Nanobody design against a YCII-related domain-containing protein

A helical aspartate, lying beside a loop that carries a phenylalanine and a proline, marked the site on this target, a YCII-related domain-containing protein from Tremellomycetes. The binder was a nanobody (VHH) of 113 residues. All structures here were modelled, and the effect of each mutation was inferred from a prediction rather than measured.

Target sequence: MPRFMVYAPDYPNVLEARMKVRPRHVERAKPDLAGGVNVYGGAFLPKAGSKAREAKLPEGAVNYAGSFMVYIFPTVDDVWARLKSDVFWTEGIWDKERVIVEELID

Starting nanobody: DVQLVESGGGLVQPGGSLRLSCAASESISDDDIFAWYRQGPGEQRELVAVIGSEDSTAYADSVKGRFTISRDNAKNMVYLLMSNLRPEDTAVYYCNRIGNDPWGQGTQVTVSS

Predicted starting complex, target first:
């Protein structure tokens, strides 16, 4: 089955907004992970040594720089449809101009 | 959330054929992505076939060339045509829309040697 990597960096200064909608994002991802069409999903950190990485955040907050996923779908257009339906897309968390989707070698 | 009802399973001899049906509780559109899954005794549920936009399809290597996923949007139905069945295809088969939380009851397929 075709596998696709997705690199979805966040817009700058969206951490509060991301955390607000994250419960909906996680609930939407659960059935994809359980069904196996979402092979991997997670947030990634700001680059080590960057100002964003070193920033002190309020009480237990985590500084996210974006999301990374691996999906199984028949085509790349199916991957884009899945991304565009995600609350991180619709609520302006992922930087729509910087999202990258590439097909992985089998 | 969409409710899915699987049917069409049964007992079949090796080399036989079955067509599974999946009735969706809501209208199906070309944007919806459906998959068939199966779970053998003591095993994890595995992805078998996917149908996406413009009826594009993908299959697990173990079923490629033997199984065909299809849909009829007008009837709110998704199908799995299984041919040349093997004992290893014995499982409960599930249909679901990608992103849908609830699972149906599934339909049992038993291929007796």
């Amino acid at each position: 089955m075709p596998r696709f990597m997705v690199y979805a960096p966040d817009y700058p200064n969206v951490l509060e907004a991301r955390m607000k909608v994250r419960p909906r994002h996680v609930e939407r991802a659960k059935p994809d992970l359980a069904g196996g069409v979402n092979v991997y999903g997670g947030a990634f950190l700001p680059k080590a040594g960057s100002k964003a990485r070193e920033a002190k955040l309020p009480e237990g907050a985590v500084n996210y720089a974006g999301s990374f996923m691996v999906y199984i779908f028949p085509t790349v257009d199916d991957v884009w449809a899945r991304l565009k339906s995600d609350v991180f897309w619709t609520e302006g968390i992922w930087d729509k101009e910087r999202v990258i989707v590439e097909e992985l070698i089998d | 959330d969409v409710q899915l009802v699987e049917s069409g399973g049964g007992l079949v001899q090796p080399g036989g054929s079955l067509r599974l049906s999946c009735a969706a509780s809501e209208s199906i559109s070309d944007d919806d992505i459906f998959a068939w899954y199966r779970q053998g005794p003591g095993e994890q549920r595995e992805l078998v076939a996917v149908i996406g936009s413009e009826d594009s399809t993908a299959y697990a290597d173990s079923v490629k060339g033997r199984f065909t996923i299809s849909r009829d949007n007008a009837k709110n139905m998704v199908y799995l045509l299984m041919s040349n069945l093997r004992p290893e295809d014995t499982a409960v088969y599930y249909c679901n829309r990608i992103g849908n939380d609830p699972w149906g009851q599934g339909t049992q397929v038993t291929v007796s040697s």

Residues are numbered sequentially along each chain, without an antibody numbering scheme. In the starting model, binder S53 in CDR2 hydrogen-bonded to that aspartate, target D78. Binder I33, V50, A58 and I98 lay against a largely nonpolar surface that included target M1, V37, F73 and P74, while framework residues Y37, L47 and W103 covered the area around target G35, V37 and I72. In CDR3, the backbone of G99 bonded to target D32, and D101 sat near target E27. Each candidate was made from the best design so far, called the baseline.

Candidate 1. According to the prediction, the G99L variant bound the target worse than the baseline. The glycine in CDR3 had made a backbone hydrogen bond to target D32, and with leucine there the nanobody could not be placed reliably. Glycine allows close approach and unusual backbone angles, either of which this bond may have needed. The mutation was dropped.

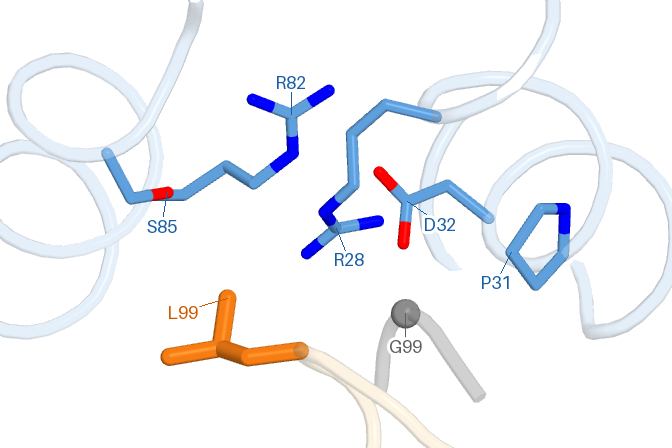
G99L near target R28, P31, D32 and R82, with the old side chain in gray, the new one in orange and target residues in blue. Dashes in these pictures mark polar contacts in a single prediction; some don't hold up in repeat predictions, and the text doesn't count them.

Candidate 2. Applied to this binder, G52I in CDR2 was predicted to be detrimental to binding. The glycine had only grazed target P74 and D78, and the isoleucine variant had no dependable bound structure. What looked like a gap to fill may have been too narrow for a branched side chain. G52 stayed.

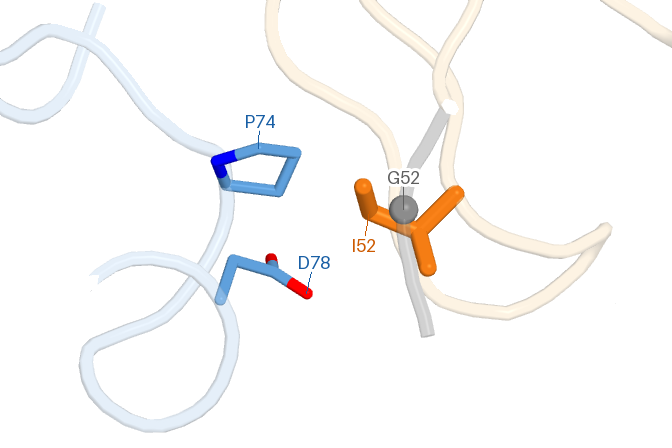
G52I beside target P74 and D78.

Candidate 3. The computed outcome of E54G with I98V was a more stable complex. Position 54 in CDR2 had no lasting contact with the target in either form, and V98 in CDR3 rested on target V37 and F73 as the isoleucine had. The contacts therefore did not explain the gain. Removing a negative charge near an acidic site could have helped, as could a smaller side chain at 98, but the effects were not separated. Both mutations entered the baseline.

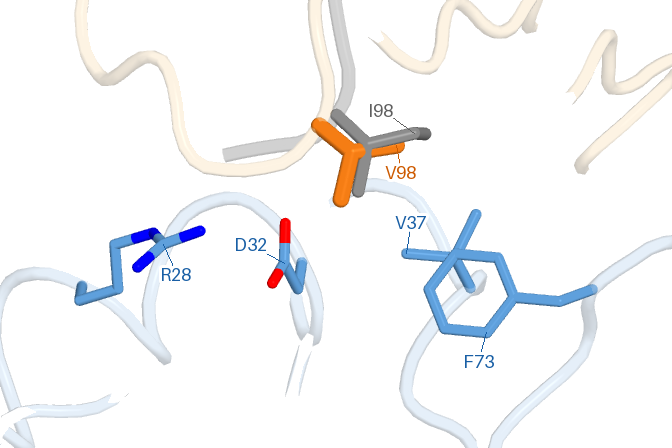
I98V with target R28, D32, V37 and F73.

Candidate 4. Relative to the baseline, G54A with V98I seemed in the model to disfavor complex formation. Position 54 again stayed clear of the target, and the restored isoleucine met the same target residues, V37 and F73. The result fitted a preference for valine at 98, for a flexible glycine at 54, or for both. Neither mutation was kept.

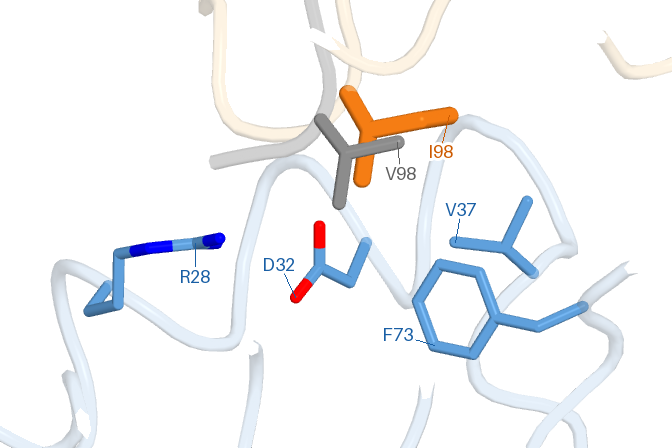
V98I with target R28, D32, V37 and F73.

Candidate 5. The G99Q variant was predicted to bind worse than the baseline. Glutamine could in principle have offered target D32 a hydrogen bond of its own, but the glycine's backbone bond gave way to an uncertain placement of the whole nanobody. Since polar and nonpolar replacements had both done poorly, the likelier problem was having a sizeable side chain here at all. G99 was retained.

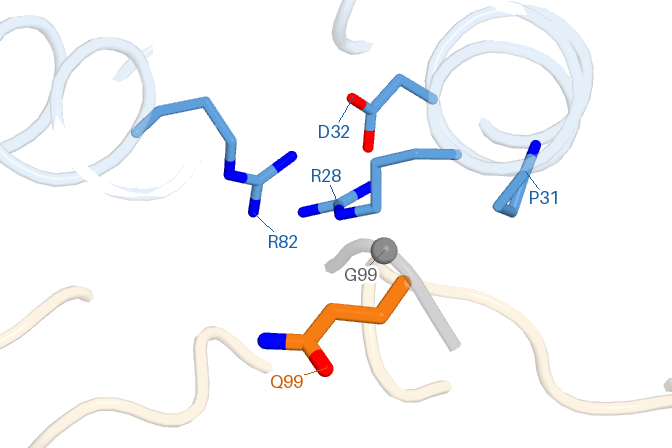
G99Q near target R28, P31, D32 and R82.

Candidate 6. In this binder, S53T was expected to benefit binding. Like the serine before it, this CDR2 threonine bonded to target D78 through both its backbone and its side chain, so no new contact accounted for the improvement. Threonine keeps the hydroxyl that suits a carboxylate, and its added methyl may have held that group in a useful orientation. T53 was carried forward.

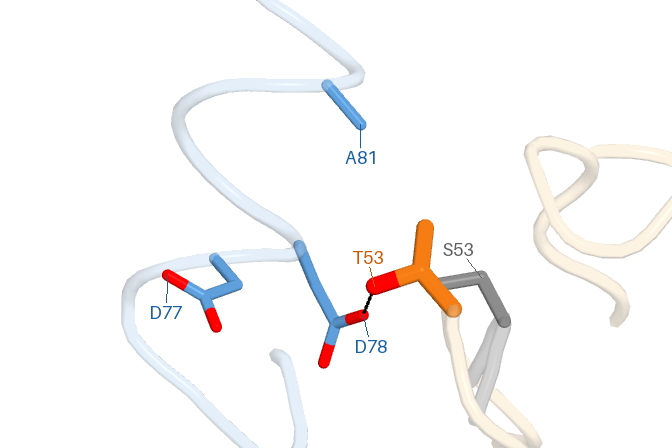
S53T beside target D77, D78 and A81.

Candidate 7. The modelled outcome of S56G with N100L was a greatly destabilized complex. In CDR2, S56 had rested on target P74 and hydrogen-bonded to D78, whereas glycine only brushed P74. Position 100 in CDR3 skimmed target P31 before and after. Elsewhere, binder V50 gained contact with target M1 and D101 moved away from E27, but V98 lost F73 and W103 lost P31. The missing hydroxyl was a plausible cause, although the leucine could have contributed. The pair was discarded.

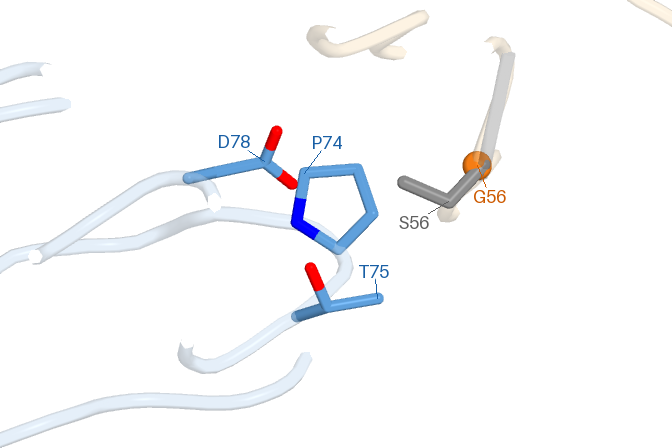
S56G with target P74, T75 and D78.

Candidate 8. Compared with the baseline, G52T with V98R was predicted to disfavor the complex strongly. No reliable bound arrangement emerged to replace the light touch of G52 on target P74 and D78 or the seating of V98 on V37 and F73. Threonine may have crowded the first spot, and arginine brought a long, charged side chain to a nonpolar patch at the second. Either could have been responsible, and neither was kept.

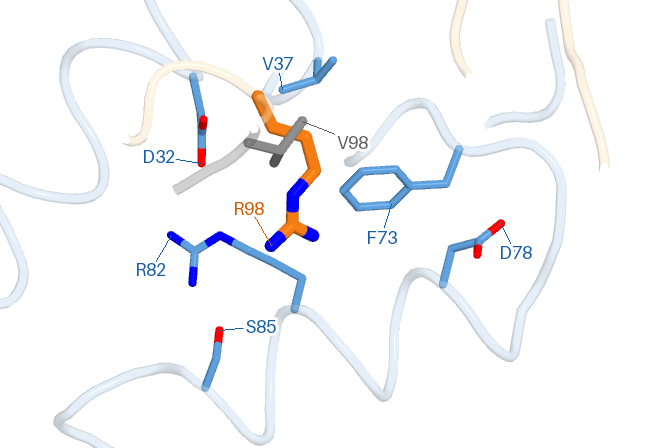
V98R, with the variant laid onto the earlier design's pose, among target D32, V37, F73, D78 and R82.

Candidate 9. According to the prediction, the variant with G52Y and T53S bound far worse than the baseline. It could not be positioned with confidence, leaving no trustworthy counterpart to the bonds between T53 and target D78. Serine had supported those bonds in earlier designs, so suspicion fell mainly on the bulky tyrosine, though it was not tested alone. The baseline stood.

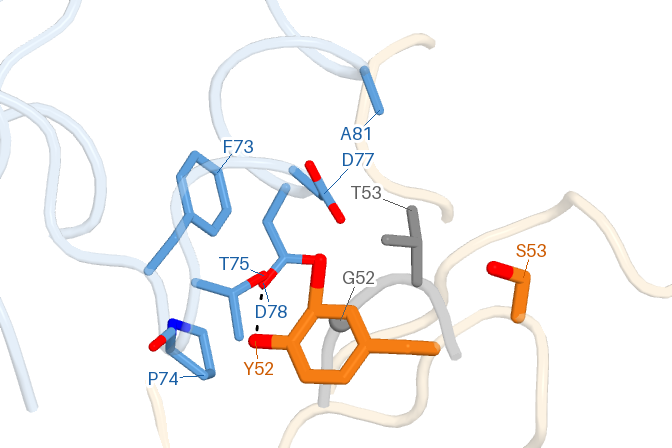
G52Y and T53S with target F73, P74, T75, D77 and D78.

Candidate 10. Applied to this binder, G52A was predicted to be highly detrimental. The alanine did settle against target P74, binder Y37 gained a hydrogen bond to the backbone of target G35, and V50 reached M1. However, T53 lost its backbone bond to target D78, I33 also lost D78, and L47 left V37. Even a methyl group appeared enough to push CDR2 out of position, at a cost the new contacts did not repay. G52 was kept.

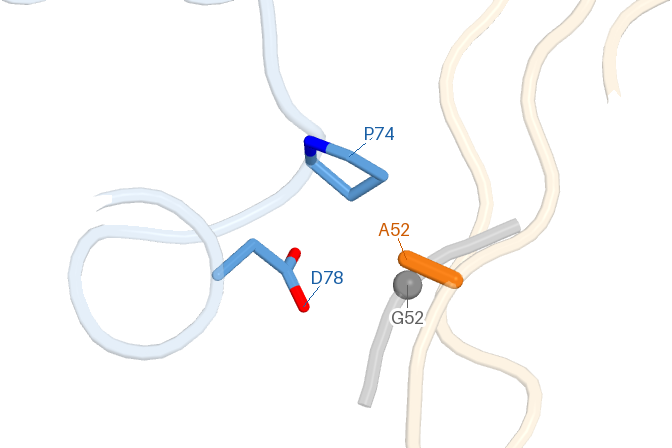
G52A beside target P74 and D78.

Candidate 11. The computed outcome of S56A with Y59R, both in CDR2, was a much less stable complex. Alanine could not make the serine's hydrogen bond to target D78 and only grazed P74 and T75. Position 59 stayed at the fringe of target M1. Binder W103 lost its contact with target P31, and D101 again drew away from E27. Both candidates lacking the hydroxyl at 56 had now fared badly, which suggested that it mattered, although each carried another mutation. Neither change was adopted.

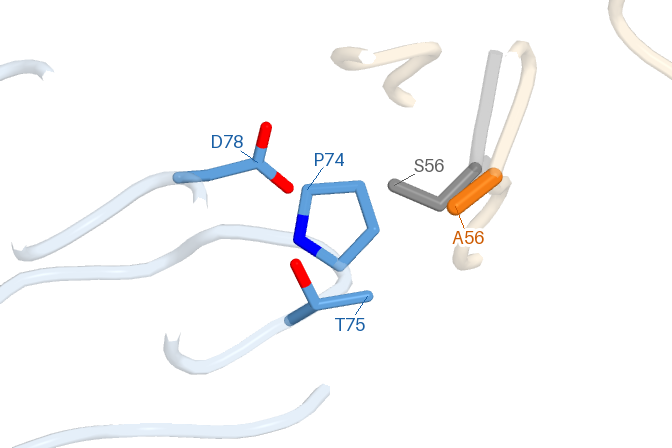
S56A with target P74, T75 and D78.

Candidate 12. Relative to the baseline, D101G in CDR3 seemed in the model to favor complex formation strongly. The aspartate had held a negative charge close to target E27, while the glycine only lightly touched E27, R28 and P31. Binder D1 gained a salt bridge with target R28, L47 formed a backbone-to-backbone hydrogen bond with G35, and V98 extended its packing to R82. Relief of the repulsion, perhaps helped by a more flexible loop, probably let the nanobody sit closer. This candidate became the baseline.

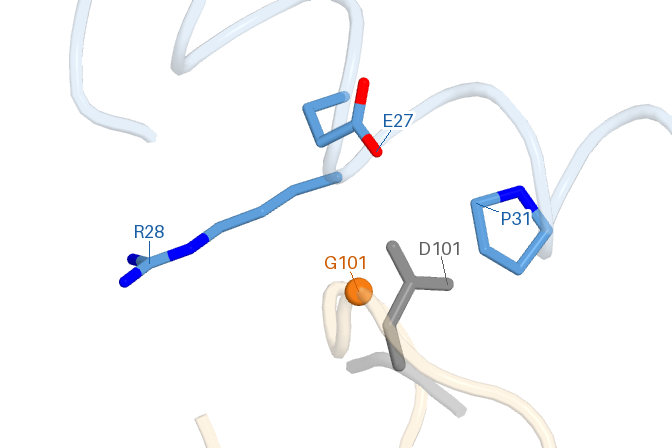
D101G near target E27, R28 and P31.

Candidate 13. The G52H variant was predicted to bind far worse than the baseline. Histidine can pair with an aspartate, yet putting it where glycine had just skirted target P74 and D78 left no credible bound structure. As with the other replacements here, lack of room was the simplest reading. The mutation was dropped.

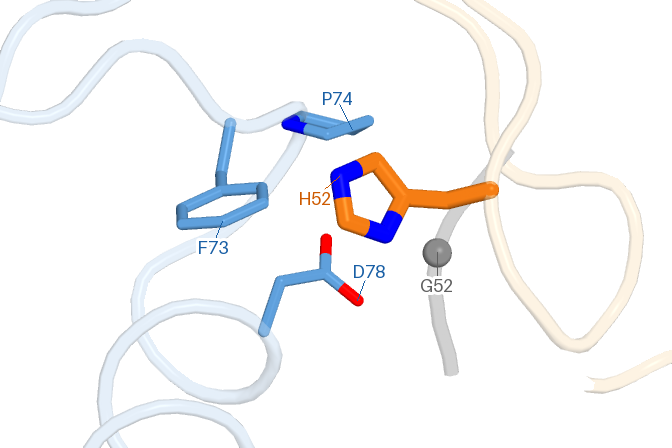
G52H with target F73, P74 and D78.

Candidate 14. In this binder, I33W in CDR1 was expected to harm binding substantially. Tryptophan kept the isoleucine's contacts with target F73 and D78, reached A81 and R82, and added a hydrogen bond to D78. Further away, binder V50 picked up target M1 and A58 traded M1 for P2, while the D1 salt bridge to target R28 and the L47 backbone bond to G35 disappeared. The large ring apparently gained local contact by shifting the rest of the nanobody. I33 stayed.

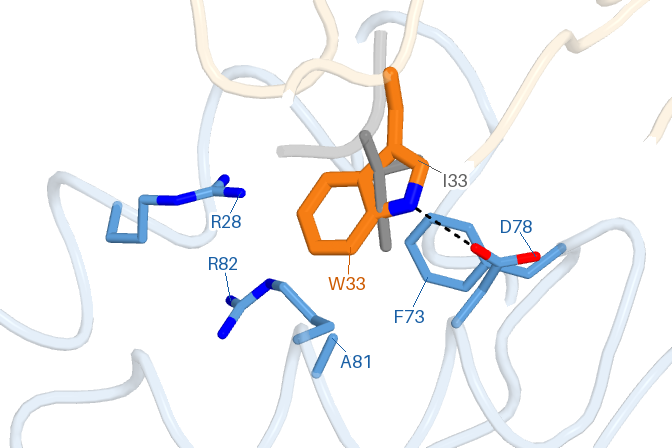
I33W among target F73, D78, A81 and R82.

Candidate 15. The predicted outcome of N100G was an essentially unchanged complex. Asparagine and glycine alike made only marginal contact with target R28 and P31. Binder W103 gained packing on target A34, while R97 came near the similarly charged R28, and these effects may have offset each other. The asparagine side chain seemed to contribute little, and the baseline was left as it was.

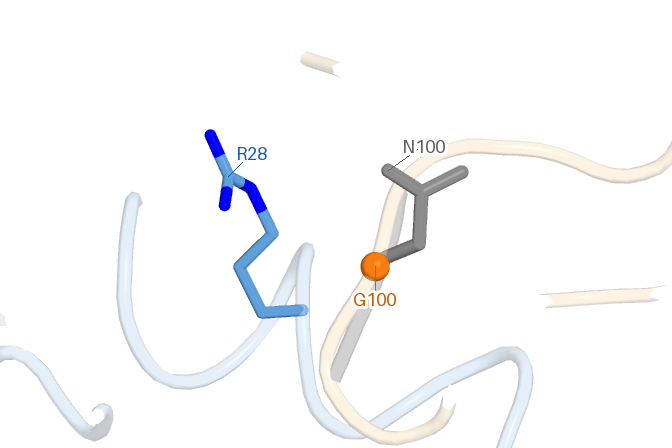
N100G near target R28.

Candidate 16. Compared with the baseline, A58Y with G99Q was predicted to disfavor the complex strongly. A58 in CDR2 had lain against target M1 and P74, and G99 had bonded to D32, but the variant yielded no reliable placement. G99Q alone had already been unfavorable on an earlier baseline, so the tyrosine's share could not be judged. Both were discarded.

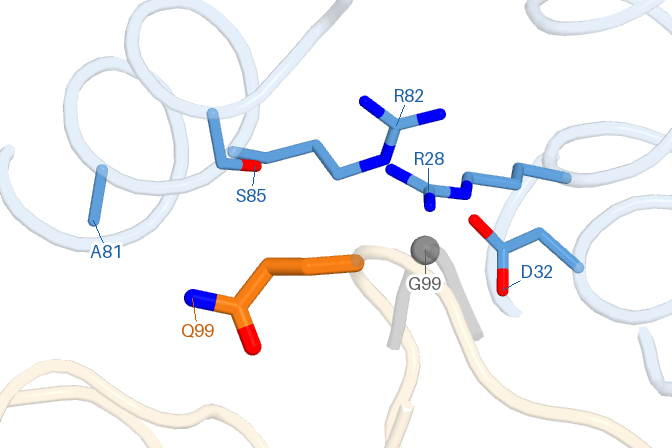
G99Q, with the variant laid onto the earlier design's pose, near target R28, D32, A81 and R82.

The best design overall was candidate 12, which carried S53T, E54G, I98V and D101G. It had a confidently modelled interface and was predicted to bind far better than the starting nanobody.

Final nanobody: DVQLVESGGGLVQPGGSLRLSCAASESISDDDIFAWYRQGPGEQRELVAVIGTGDSTAYADSVKGRFTISRDNAKNMVYLLMSNLRPEDTAVYYCNRVGNGPWGQGTQVTVSS

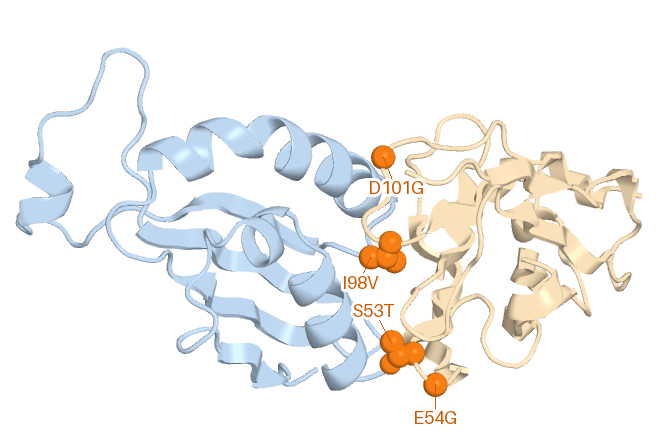
The final complex, with the target in pale blue, the binder in pale orange and the side chains that differ from the start as orange spheres.

Taken together, the predictions favored small hydroxyl side chains around target D78: threonine at binder position 53 and, less directly shown, serine at 56. They favored glycine at 52, where even alanine was costly, and at 99, whose backbone met target D32. The surface formed by target M1, V37, F73 and P74 was covered by modest nonpolar side chains at binder I33, L47, V50, A58 and V98, with Y37 and W103 against target G35. Valine at 98 and glycine at 54 were supported only as a pair, and position 100 tolerated losing its side chain. Near target E27, the predictions preferred glycine to aspartate at 101, a change that came with a salt bridge from binder D1 to target R28. The things to avoid were a negative charge facing E27, side chains at the close-fitting glycines, and bulk such as tryptophan at 33 that added local contacts while costing bonds elsewhere.